# Side chains at the interface of a minibinder and a helix-turn-helix protein

A lone tryptophan marked the site on the target, a helix-turn-helix domain-containing protein. It belonged to a hydrophobic patch with a phenylalanine, two valines and the leucines of a nearby loop, bordered by polar and charged side chains.

Target sequence: MNAALFTHSELLACEGLGLAPILMRKDEIINLKTAVHVTGRSEKTIRNWCKEFGIGVQPCPGAPLEISAPALEMVRHGDVAALELLREGKRNHPRVRRVFEHLGLP

Starting minibinder, 71 residues: SALQHSQEMLAILQAIFAYFDRRAKELKNYDSPGDVKERARVKAVLIKLRIRIPKTKVEIKRLEAEIAANQ

Computed backbone of the complex, before any changes:
């Protein structure tokens, strides 16, 4: 185990439930203000979801929180199966694709 | 509100527990090196959930009592 080589994102994955962070394409990333707007949840709720479920990360200390829009939608709807398929990189699975299509993402 | 946040968190945590509990059962009889590693990962998540779910329930009860005391 190379703890000294862990990225900031990997260290955040050791918090909460220990779930790996969701990998994001550039067009999937939203900021905290947008996440609050689209979900109607408080900043505190969004930050806690990012910590517990790995759906958003700070790329480095002091950087703005980057949140996966499709993962956020899956958490908001309680679609854990879709969320875990996305985490595993199974982006072509129909349960994942329907969320991407809903959000207008390729 | 703080209560709504905790209630929503509990619902999500319970859904994740159900998912990983089912996955643990699916992996029970497989012994490939990849399956053993995945089984250990799933178990670690479930262990954390067994701590977090009761803690969240306690927090909800505390918040409910706080609201009742202020009415």
């Amino acid at each position: 185990m190379n703890a000294a080589l862990f990225t900031h994102s990997e260290l955040l994955a050791c918090e909460g439930l220990g779930l790996a962070p969701i990998l994001m394409r550039k067009d999937e990333i939203i900021n905290l203000k947008t996440a609050v707007h689209v979900t109607g949840r408080s900043e505190k709720t969004i930050r806690n979801w990012c910590k517990e479920f790995g759906i958003g990360v700070q790329p480095c200390p002091g950087a703005p929180l980057e949140i996966s829009a499709p993962a956020l939608e899956m958490v908001r709807h309680g679609d854990v199966a879709a969320l875990e398929l996305l985490r595993e990189g199974k982006r072509n699975h129909p349960r994942v694709r329907r969320v991407f299509e809903h959000l207008g993402l390729p | 509100s703080a209560l709504q946040h905790s209630q929503e968190m509990l619902a999500i945590l319970q859904a994740i527990f159900a998912y990983f509990d089912r996955r643990a059962k699916e992996l029970k009889n497989y012994d490939s090196p990849g399956d053993v590693k995945e089984r250990a990962r799933v178990k670690a998540v479930l262990i954390k959930l067994r701590i977090r779910i009761p803690k969240t329930k306690v927090e909800i009860k505390r918040l409910e009592a706080e609201i009742a005391a202020n009415q």

The binder's first helix laid Met9, Ile12, Leu13 and Ile16 across the patch around target Trp49 and Phe53. Its second helix ran along the target loop carrying Leu17 and Leu19. Every structure and every effect on binding described here came from computation, and none was measured.

1. F20K+R23M changed two positions late in helix 1. Phe20 had rested against target Leu19 and Glu84, while Arg23 had no steady partner. The design ranked worse than the start, which remained the current lead. Lys20 formed a salt bridge with Glu84 but gave up Leu19, Met23 only grazed target Glu88, and binder Tyr19 lost target Val80. The new charge pair may not have repaid the lost packing, although neither mutation was tested alone.

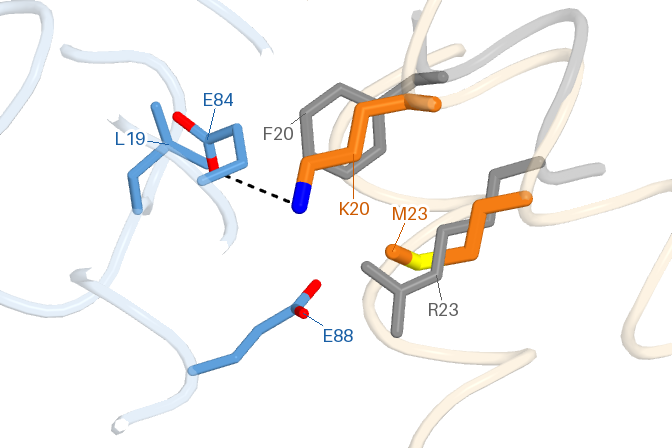
F20K+R23M, with old side chains in gray, new ones in orange, and target Leu19, Glu84 and Glu88 in blue. In every panel, a dashed line is a polar contact in that particular model; the description keeps to bonds found in a majority of the models.

2. A2D+L13R put two charges into helix 1, where Ala2 had made no lasting contact and Leu13 had touched target Leu17 and Phe53. This design far outperformed the start in silico and became the current lead. Asp2 paired with target Lys44 and Arg13 with target Glu52. Nearby, binder Met9 moved onto target Trp49, and binder Ile12 traded Trp49 for Val75. Complementing the charges around the patch probably helped, but the gain could not be assigned to either mutation.

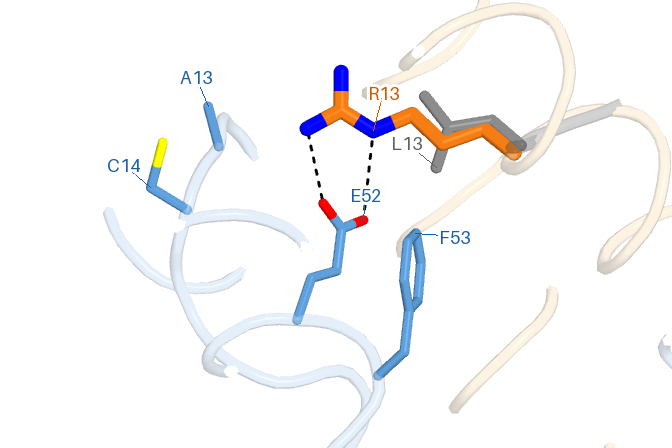
L13R beside target Ala13, Cys14, Glu52 and Phe53, with the old binder laid onto the new pose.

3. R41V replaced a helix 2 arginine that had brushed target Leu19 and Glu84. The ranking hardly moved, and the mutation was not kept. Val41 lay just within reach of target Gly18 and Leu19, and binder Val45 regained its contact with Leu19. Neither side chain at position 41 seemed engaged enough to matter much.

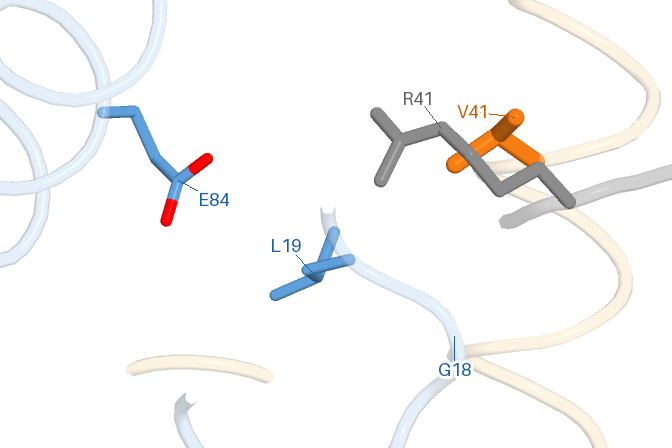
R41V with target Gly18, Leu19 and Glu84.

4. L49A+I51M altered two helix 2 residues, Leu49 against target Leu17 and Ile51 against target Leu11. The design came out about level with the current lead, which stayed. Ala49 no longer reached the target, whereas Met51 held on to Leu11. The pose shifted: binder Ile16 and Lys48 left Leu17, while binder Arg41 engaged target Glu84 and the Gly18 backbone. The gains and losses may have cancelled.

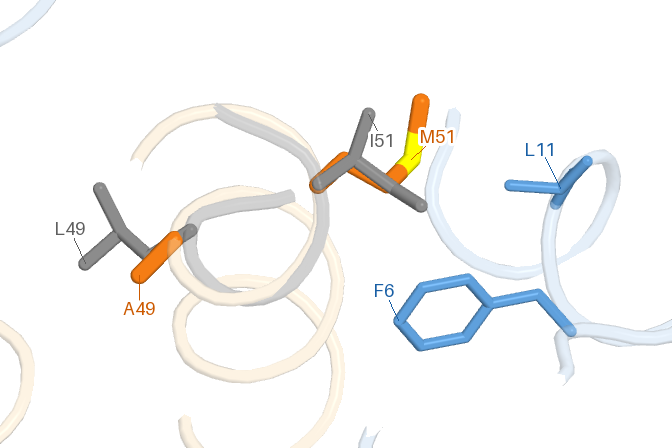
L49A+I51M near target Phe6 and Leu11, with the old binder laid onto the new pose.

5. M9Y+R13H introduced two rings into helix 1. Met9 had nestled among target Asn48, Trp49 and Phe53, and Arg13 had paired with target Glu52. Binding was predicted to be far weaker. The binder could not be placed with confidence, so its new contacts were unknown. A rigid tyrosine might have fitted poorly where a flexible methionine had sat, and a mostly neutral histidine was unlikely to preserve the salt bridge.

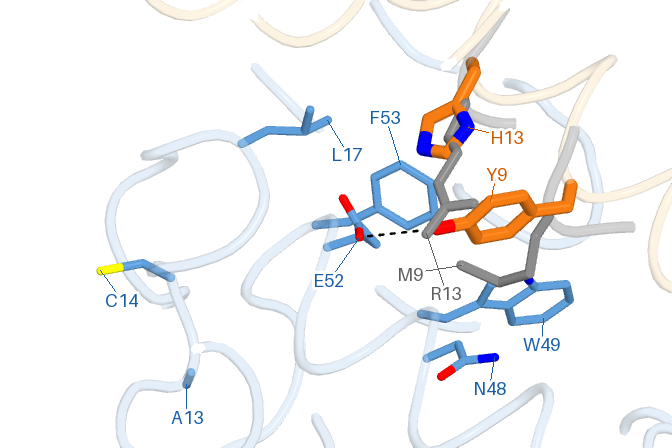
M9Y+R13H with target Ala13, Cys14, Leu17, Asn48, Trp49, Glu52 and Phe53.

6. R41P+V45E changed two lightly engaged residues of helix 2. Arg41 had skimmed target Leu19 and Glu84, and Val45 had skimmed Leu17 and Leu19. The pair ranked far worse than the current lead, and no reliable complex emerged. Proline could have disrupted the helix, or glutamate could have been costly beside the target's leucines, but there were no trustworthy contacts to settle the matter.

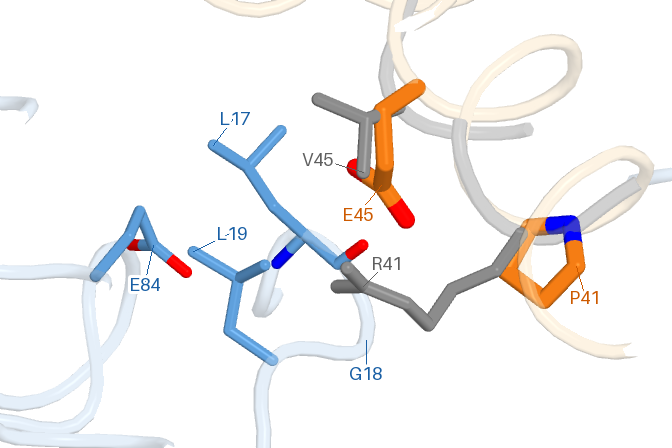
R41P+V45E laid onto the earlier design's pose, with target Leu17, Gly18, Leu19 and Glu84.

7. A44Y+K48L made helix 2 more hydrophobic. Ala44 had touched target Phe6, and Lys48 had lain against Phe6 and Leu17 while hydrogen-bonding to the target's Gly16 backbone. The change was computed to be strongly unfavorable. Tyr44 contacted Phe6 and Leu17, and Leu48 contacted Leu11 and Leu17, so the packing did not explain the drop. The tyrosine's bulk and leucine's inability to replace the hydrogen bond were both possible causes.

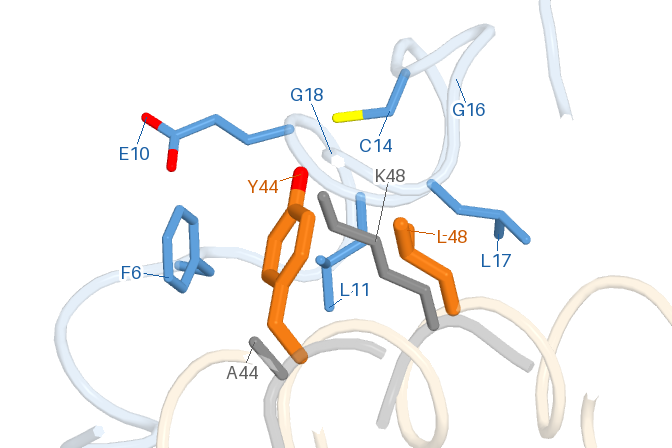
A44Y+K48L with target Phe6, Glu10, Leu11, Cys14, Gly16, Leu17 and Gly18.

8. H5E replaced a helix 1 histidine that had sat against target Lys44, Thr45 and Asn48, hydrogen-bonding to the latter two. The design underperformed in silico. Glu5 made hydrogen bonds to target Ser42 and Thr45, but the ring's packing was gone, as was the bridge from binder Asp2 to Lys44. A further acid near binder Asp2 and Glu8 may have unsettled this end of the helix.

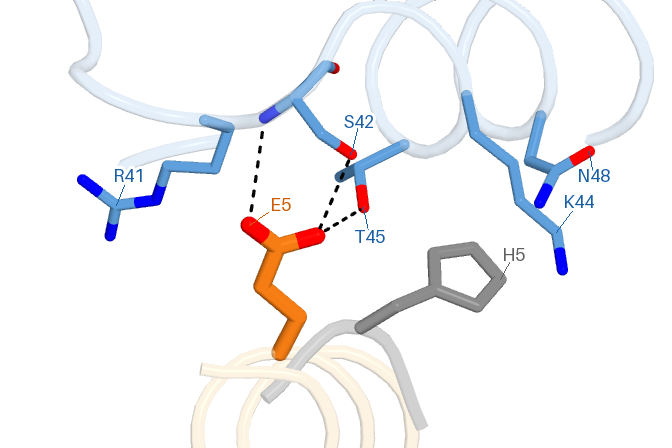
H5E with target Arg41, Ser42, Lys44, Thr45 and Asn48.

9. I12M exchanged the helix 1 isoleucine that had touched target Phe53 and Val75. Predicted to bind more tightly, this design became the current lead. Met12 kept both partners and also reached target Val80. Binder Arg13 settled against Phe53, although binder His5 lost its hydrogen bond to target Asn48. The longer, unbranched side chain probably filled the hydrophobic patch more completely.

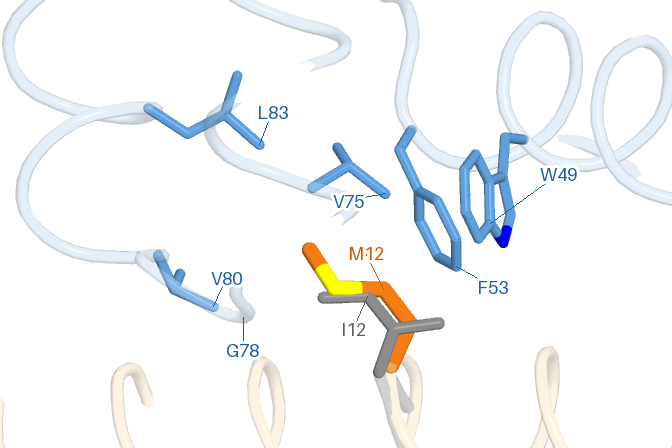
I12M with target Trp49, Phe53, Val75, Gly78, Val80 and Leu83.

10. R13F put an aromatic ring in place of the helix 1 arginine that had bridged to target Glu52 and leaned on Phe53. The computed effect was about neutral, and Arg13 stayed. Phe13 lay against target Leu17, Glu52 and Phe53, and binder His5 recovered its bond to target Asn48. Added packing apparently made up for the salt bridge, suggesting that a charge here was not essential.

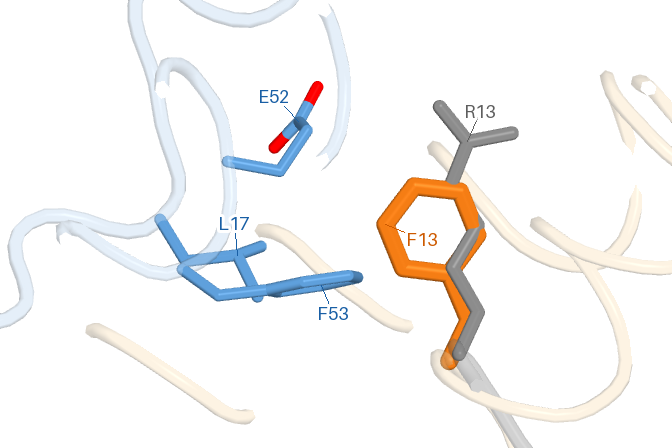
R13F with target Leu17, Glu52 and Phe53.

11. H5E+K48E added an acid to each contacting helix. His5 had touched target Lys44, Thr45 and Asn48, and Lys48 had rested on target Leu17. The design fell far below the current lead in the ranking. Glu5 kept only Thr45, Glu48 still touched Leu17, and binder Asp2 again lost Lys44. The drop exceeded that of H5E alone on the earlier lead, hinting that an acid at binder position 48 also suited the target loop poorly.

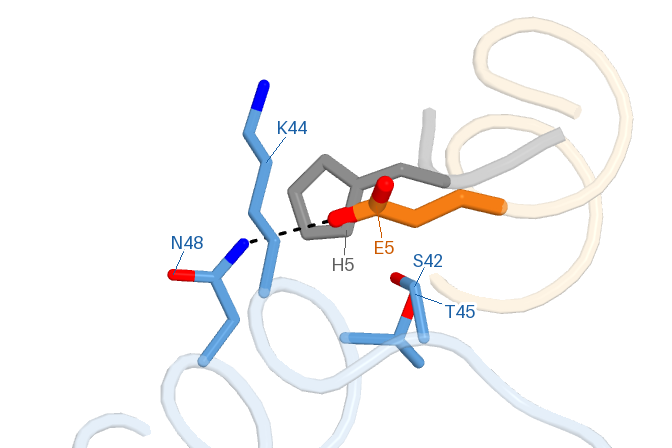
H5E with target Ser42, Lys44, Thr45 and Asn48.

12. E8D+I16A shortened two helix 1 side chains. Glu8 had formed a salt bridge with target Arg41, and Ile16 had contacted target Leu17, Phe53 and Val80. The design ranked better and took over as the current lead. Asp8 kept the bridge and added target Thr45, while Ala16 only grazed Phe53 and Val80. Binder Ala15 met target Gly78 and binder His5 regained its bond to Asn48, though Met9 and Arg13 left target Phe53. The smaller residues may have let the helix seat differently, but their separate effects were unknown.

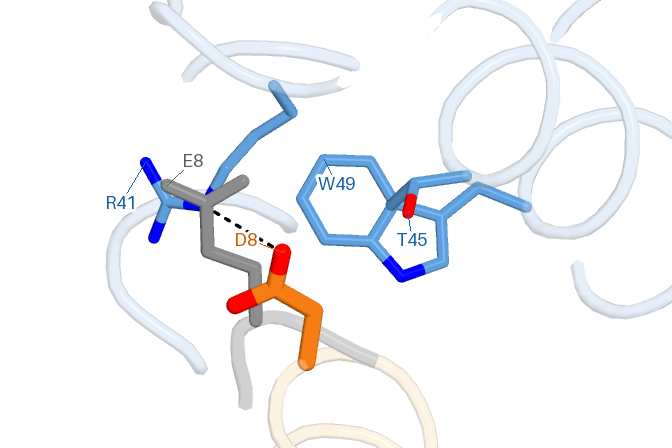
E8D with target Arg41, Thr45 and Trp49.

13. F20E+R52E again placed an acid on each helix. Phe20 had rested on target Glu84, and Arg52 had bonded to the target's Glu15 backbone and paired with its Glu52. Predicted binding weakened sharply. The pose shifted, and neither new glutamate found a steady partner. Repulsion was a likely reason, since both positions had faced acidic target residues.

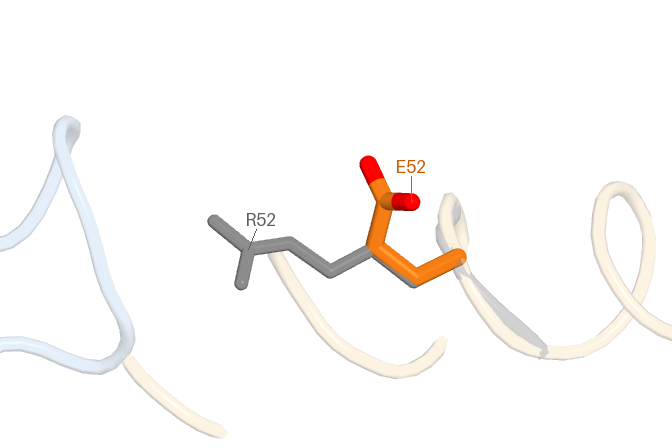
R52E, with the old binder laid onto the new pose and no target residue drawn.

14. R52K made a conservative swap of the helix 2 arginine that had engaged target Glu15 and Glu52. It ranked alongside the current lead and was not adopted. Lys52 reproduced both the backbone hydrogen bond and the salt bridge, and it touched target Leu17. Either basic side chain seemed able to do this job.

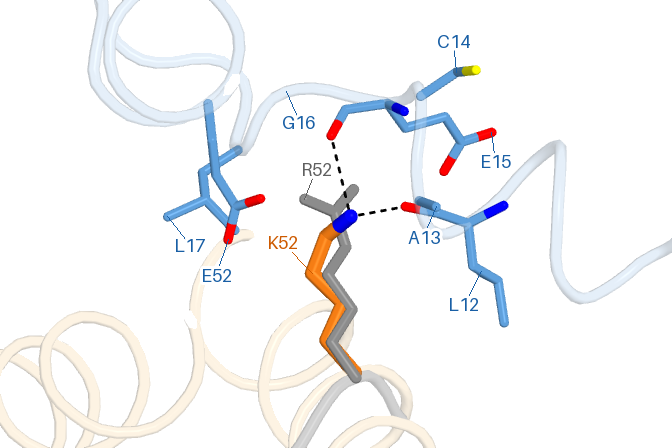
R52K with target Leu12, Ala13, Cys14, Glu15, Gly16, Leu17 and Glu52.

15. D8T removed the helix 1 charge that had paired with target Arg41 and lain against Thr45. Predicted binding was essentially unchanged, so Asp8 remained. Thr8 hydrogen-bonded to that arginine and also contacted target Thr45 and Trp49. A short polar residue with a little more packing could apparently stand in for the charge pair.

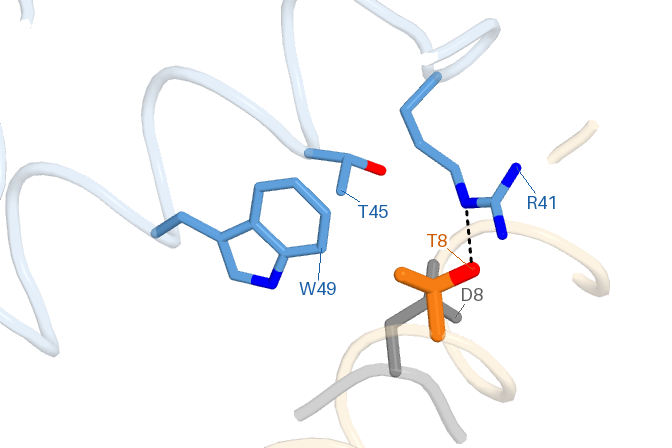
D8T with target Arg41, Thr45 and Trp49.

16. V45I+V58A changed two valines in helix 2. Val45 had only brushed target Leu17 and Leu19, and Val58 had no stable contact. The design neither gained nor lost appreciably in silico, and the current lead stood. Ile45 made firmer contact with Leu17, while Ala58 stayed off the target. The extra methyl group probably added little at this edge of the interface.

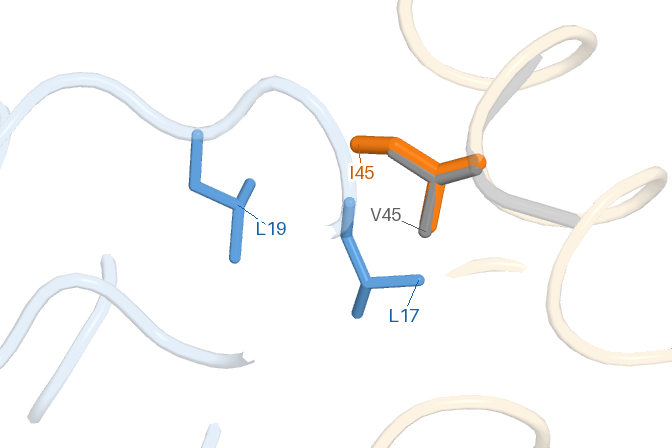
V45I with target Leu17 and Leu19.

17. H5N+A24L altered opposite ends of helix 1. His5 had touched target Lys44 and both packed against and hydrogen-bonded to Thr45 and Asn48, whereas Ala24 had no regular partner. The result was a near tie, and neither mutation was kept. Asn5 retained the Lys44 contact and both hydrogen bonds, and Leu24 stayed clear of the target. A neutral amide seemed a reasonable mimic of the histidine.

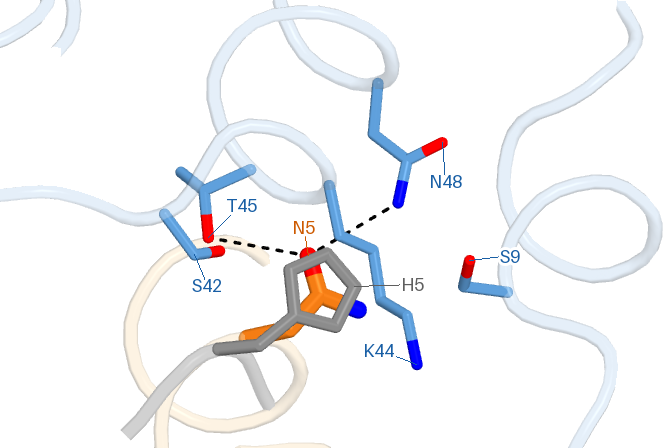
H5N with target Ser9, Ser42, Lys44, Thr45 and Asn48.

18. H5M+R52N replaced His5, the partner of target Lys44, Thr45 and Asn48, together with Arg52, the partner of target Glu15 and Glu52. The design ranked about the same, leaving the current lead in place. Met5 touched only Lys44, and Asn52 had no lasting contact. Elsewhere, binder Asp8 hydrogen-bonded to target Thr45, and binder Arg41 paired with target Glu84. These may have compensated, but the contacts did not fully explain the tolerance.

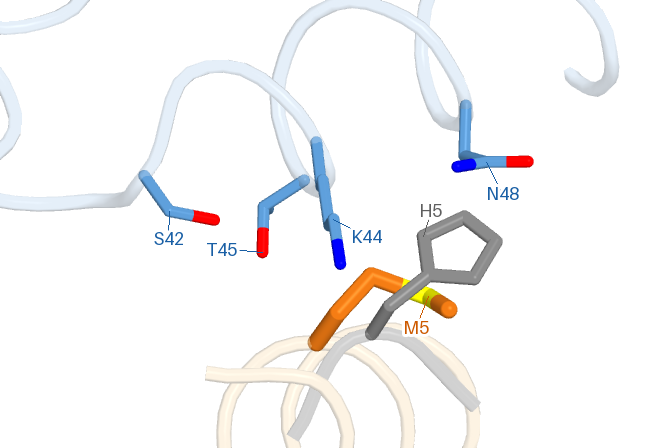
H5M with target Ser42, Lys44, Thr45 and Asn48.

19. R52S cut back the same helix 2 arginine, which had reached target Glu15 and Glu52. The mutation was computed to be roughly neutral and was not carried forward. Ser52 made no steady contact, and binder Arg41 once more paired with target Glu84. The arginine's interactions therefore looked dispensable, perhaps because this other bridge could replace them.

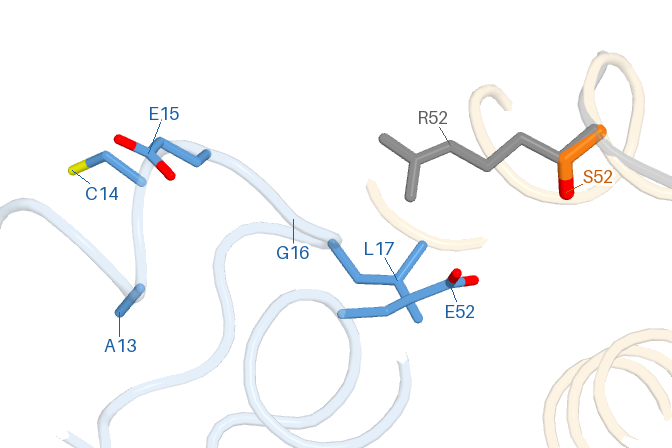
R52S with target Ala13, Cys14, Glu15, Gly16, Leu17 and Glu52.

The best design overall was design 12, which carried A2D+E8D+I12M+L13R+I16A. It ranked far better than the start, and its interface was predicted with confidence.

Final sequence: SDLQHSQDMLAMRQAAFAYFDRRAKELKNYDSPGDVKERARVKAVLIKLRIRIPKTKVEIKRLEAEIAANQ

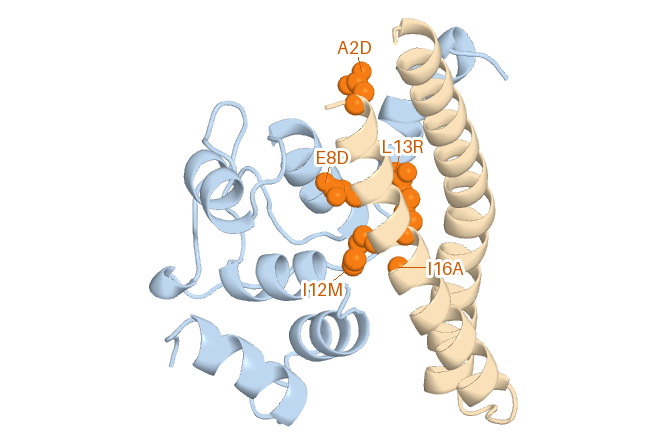
The whole final complex, with the target in pale blue, the binder in pale orange and the side chains that differ from the start as orange spheres.

The predictions favored a binder whose first helix carried most of the interface. At its center were flexible hydrophobic side chains, Met9 against target Trp49 and Met12 against Phe53, Val75 and Val80, with I12M the only single mutation to improve the ranking. Further along, binder Tyr19 and Phe20 covered the target helix around Glu84. Alanine at position 16 was favored together with aspartate at 8, where threonine served target Arg41 about as well.

Around this core, binder Asp2 and Arg13 jointly gave the largest computed gain, although Asp2 was not among the final design's steady contacts and phenylalanine could replace Arg13. Position 5 accepted histidine and, in paired mutations, asparagine or methionine. On helix 2, Lys48 and Leu49 lay against target Leu17, while position 52 tolerated basic or small polar residues.

The predictions disfavored glutamate at binder position 5, as well as every design that put it at 20, 45, 48 or 52, although those four were tested only in pairs. With the same caution, they argued against giving up Phe20, placing a proline in helix 2, putting tyrosine at 9 or 44, and replacing Lys48.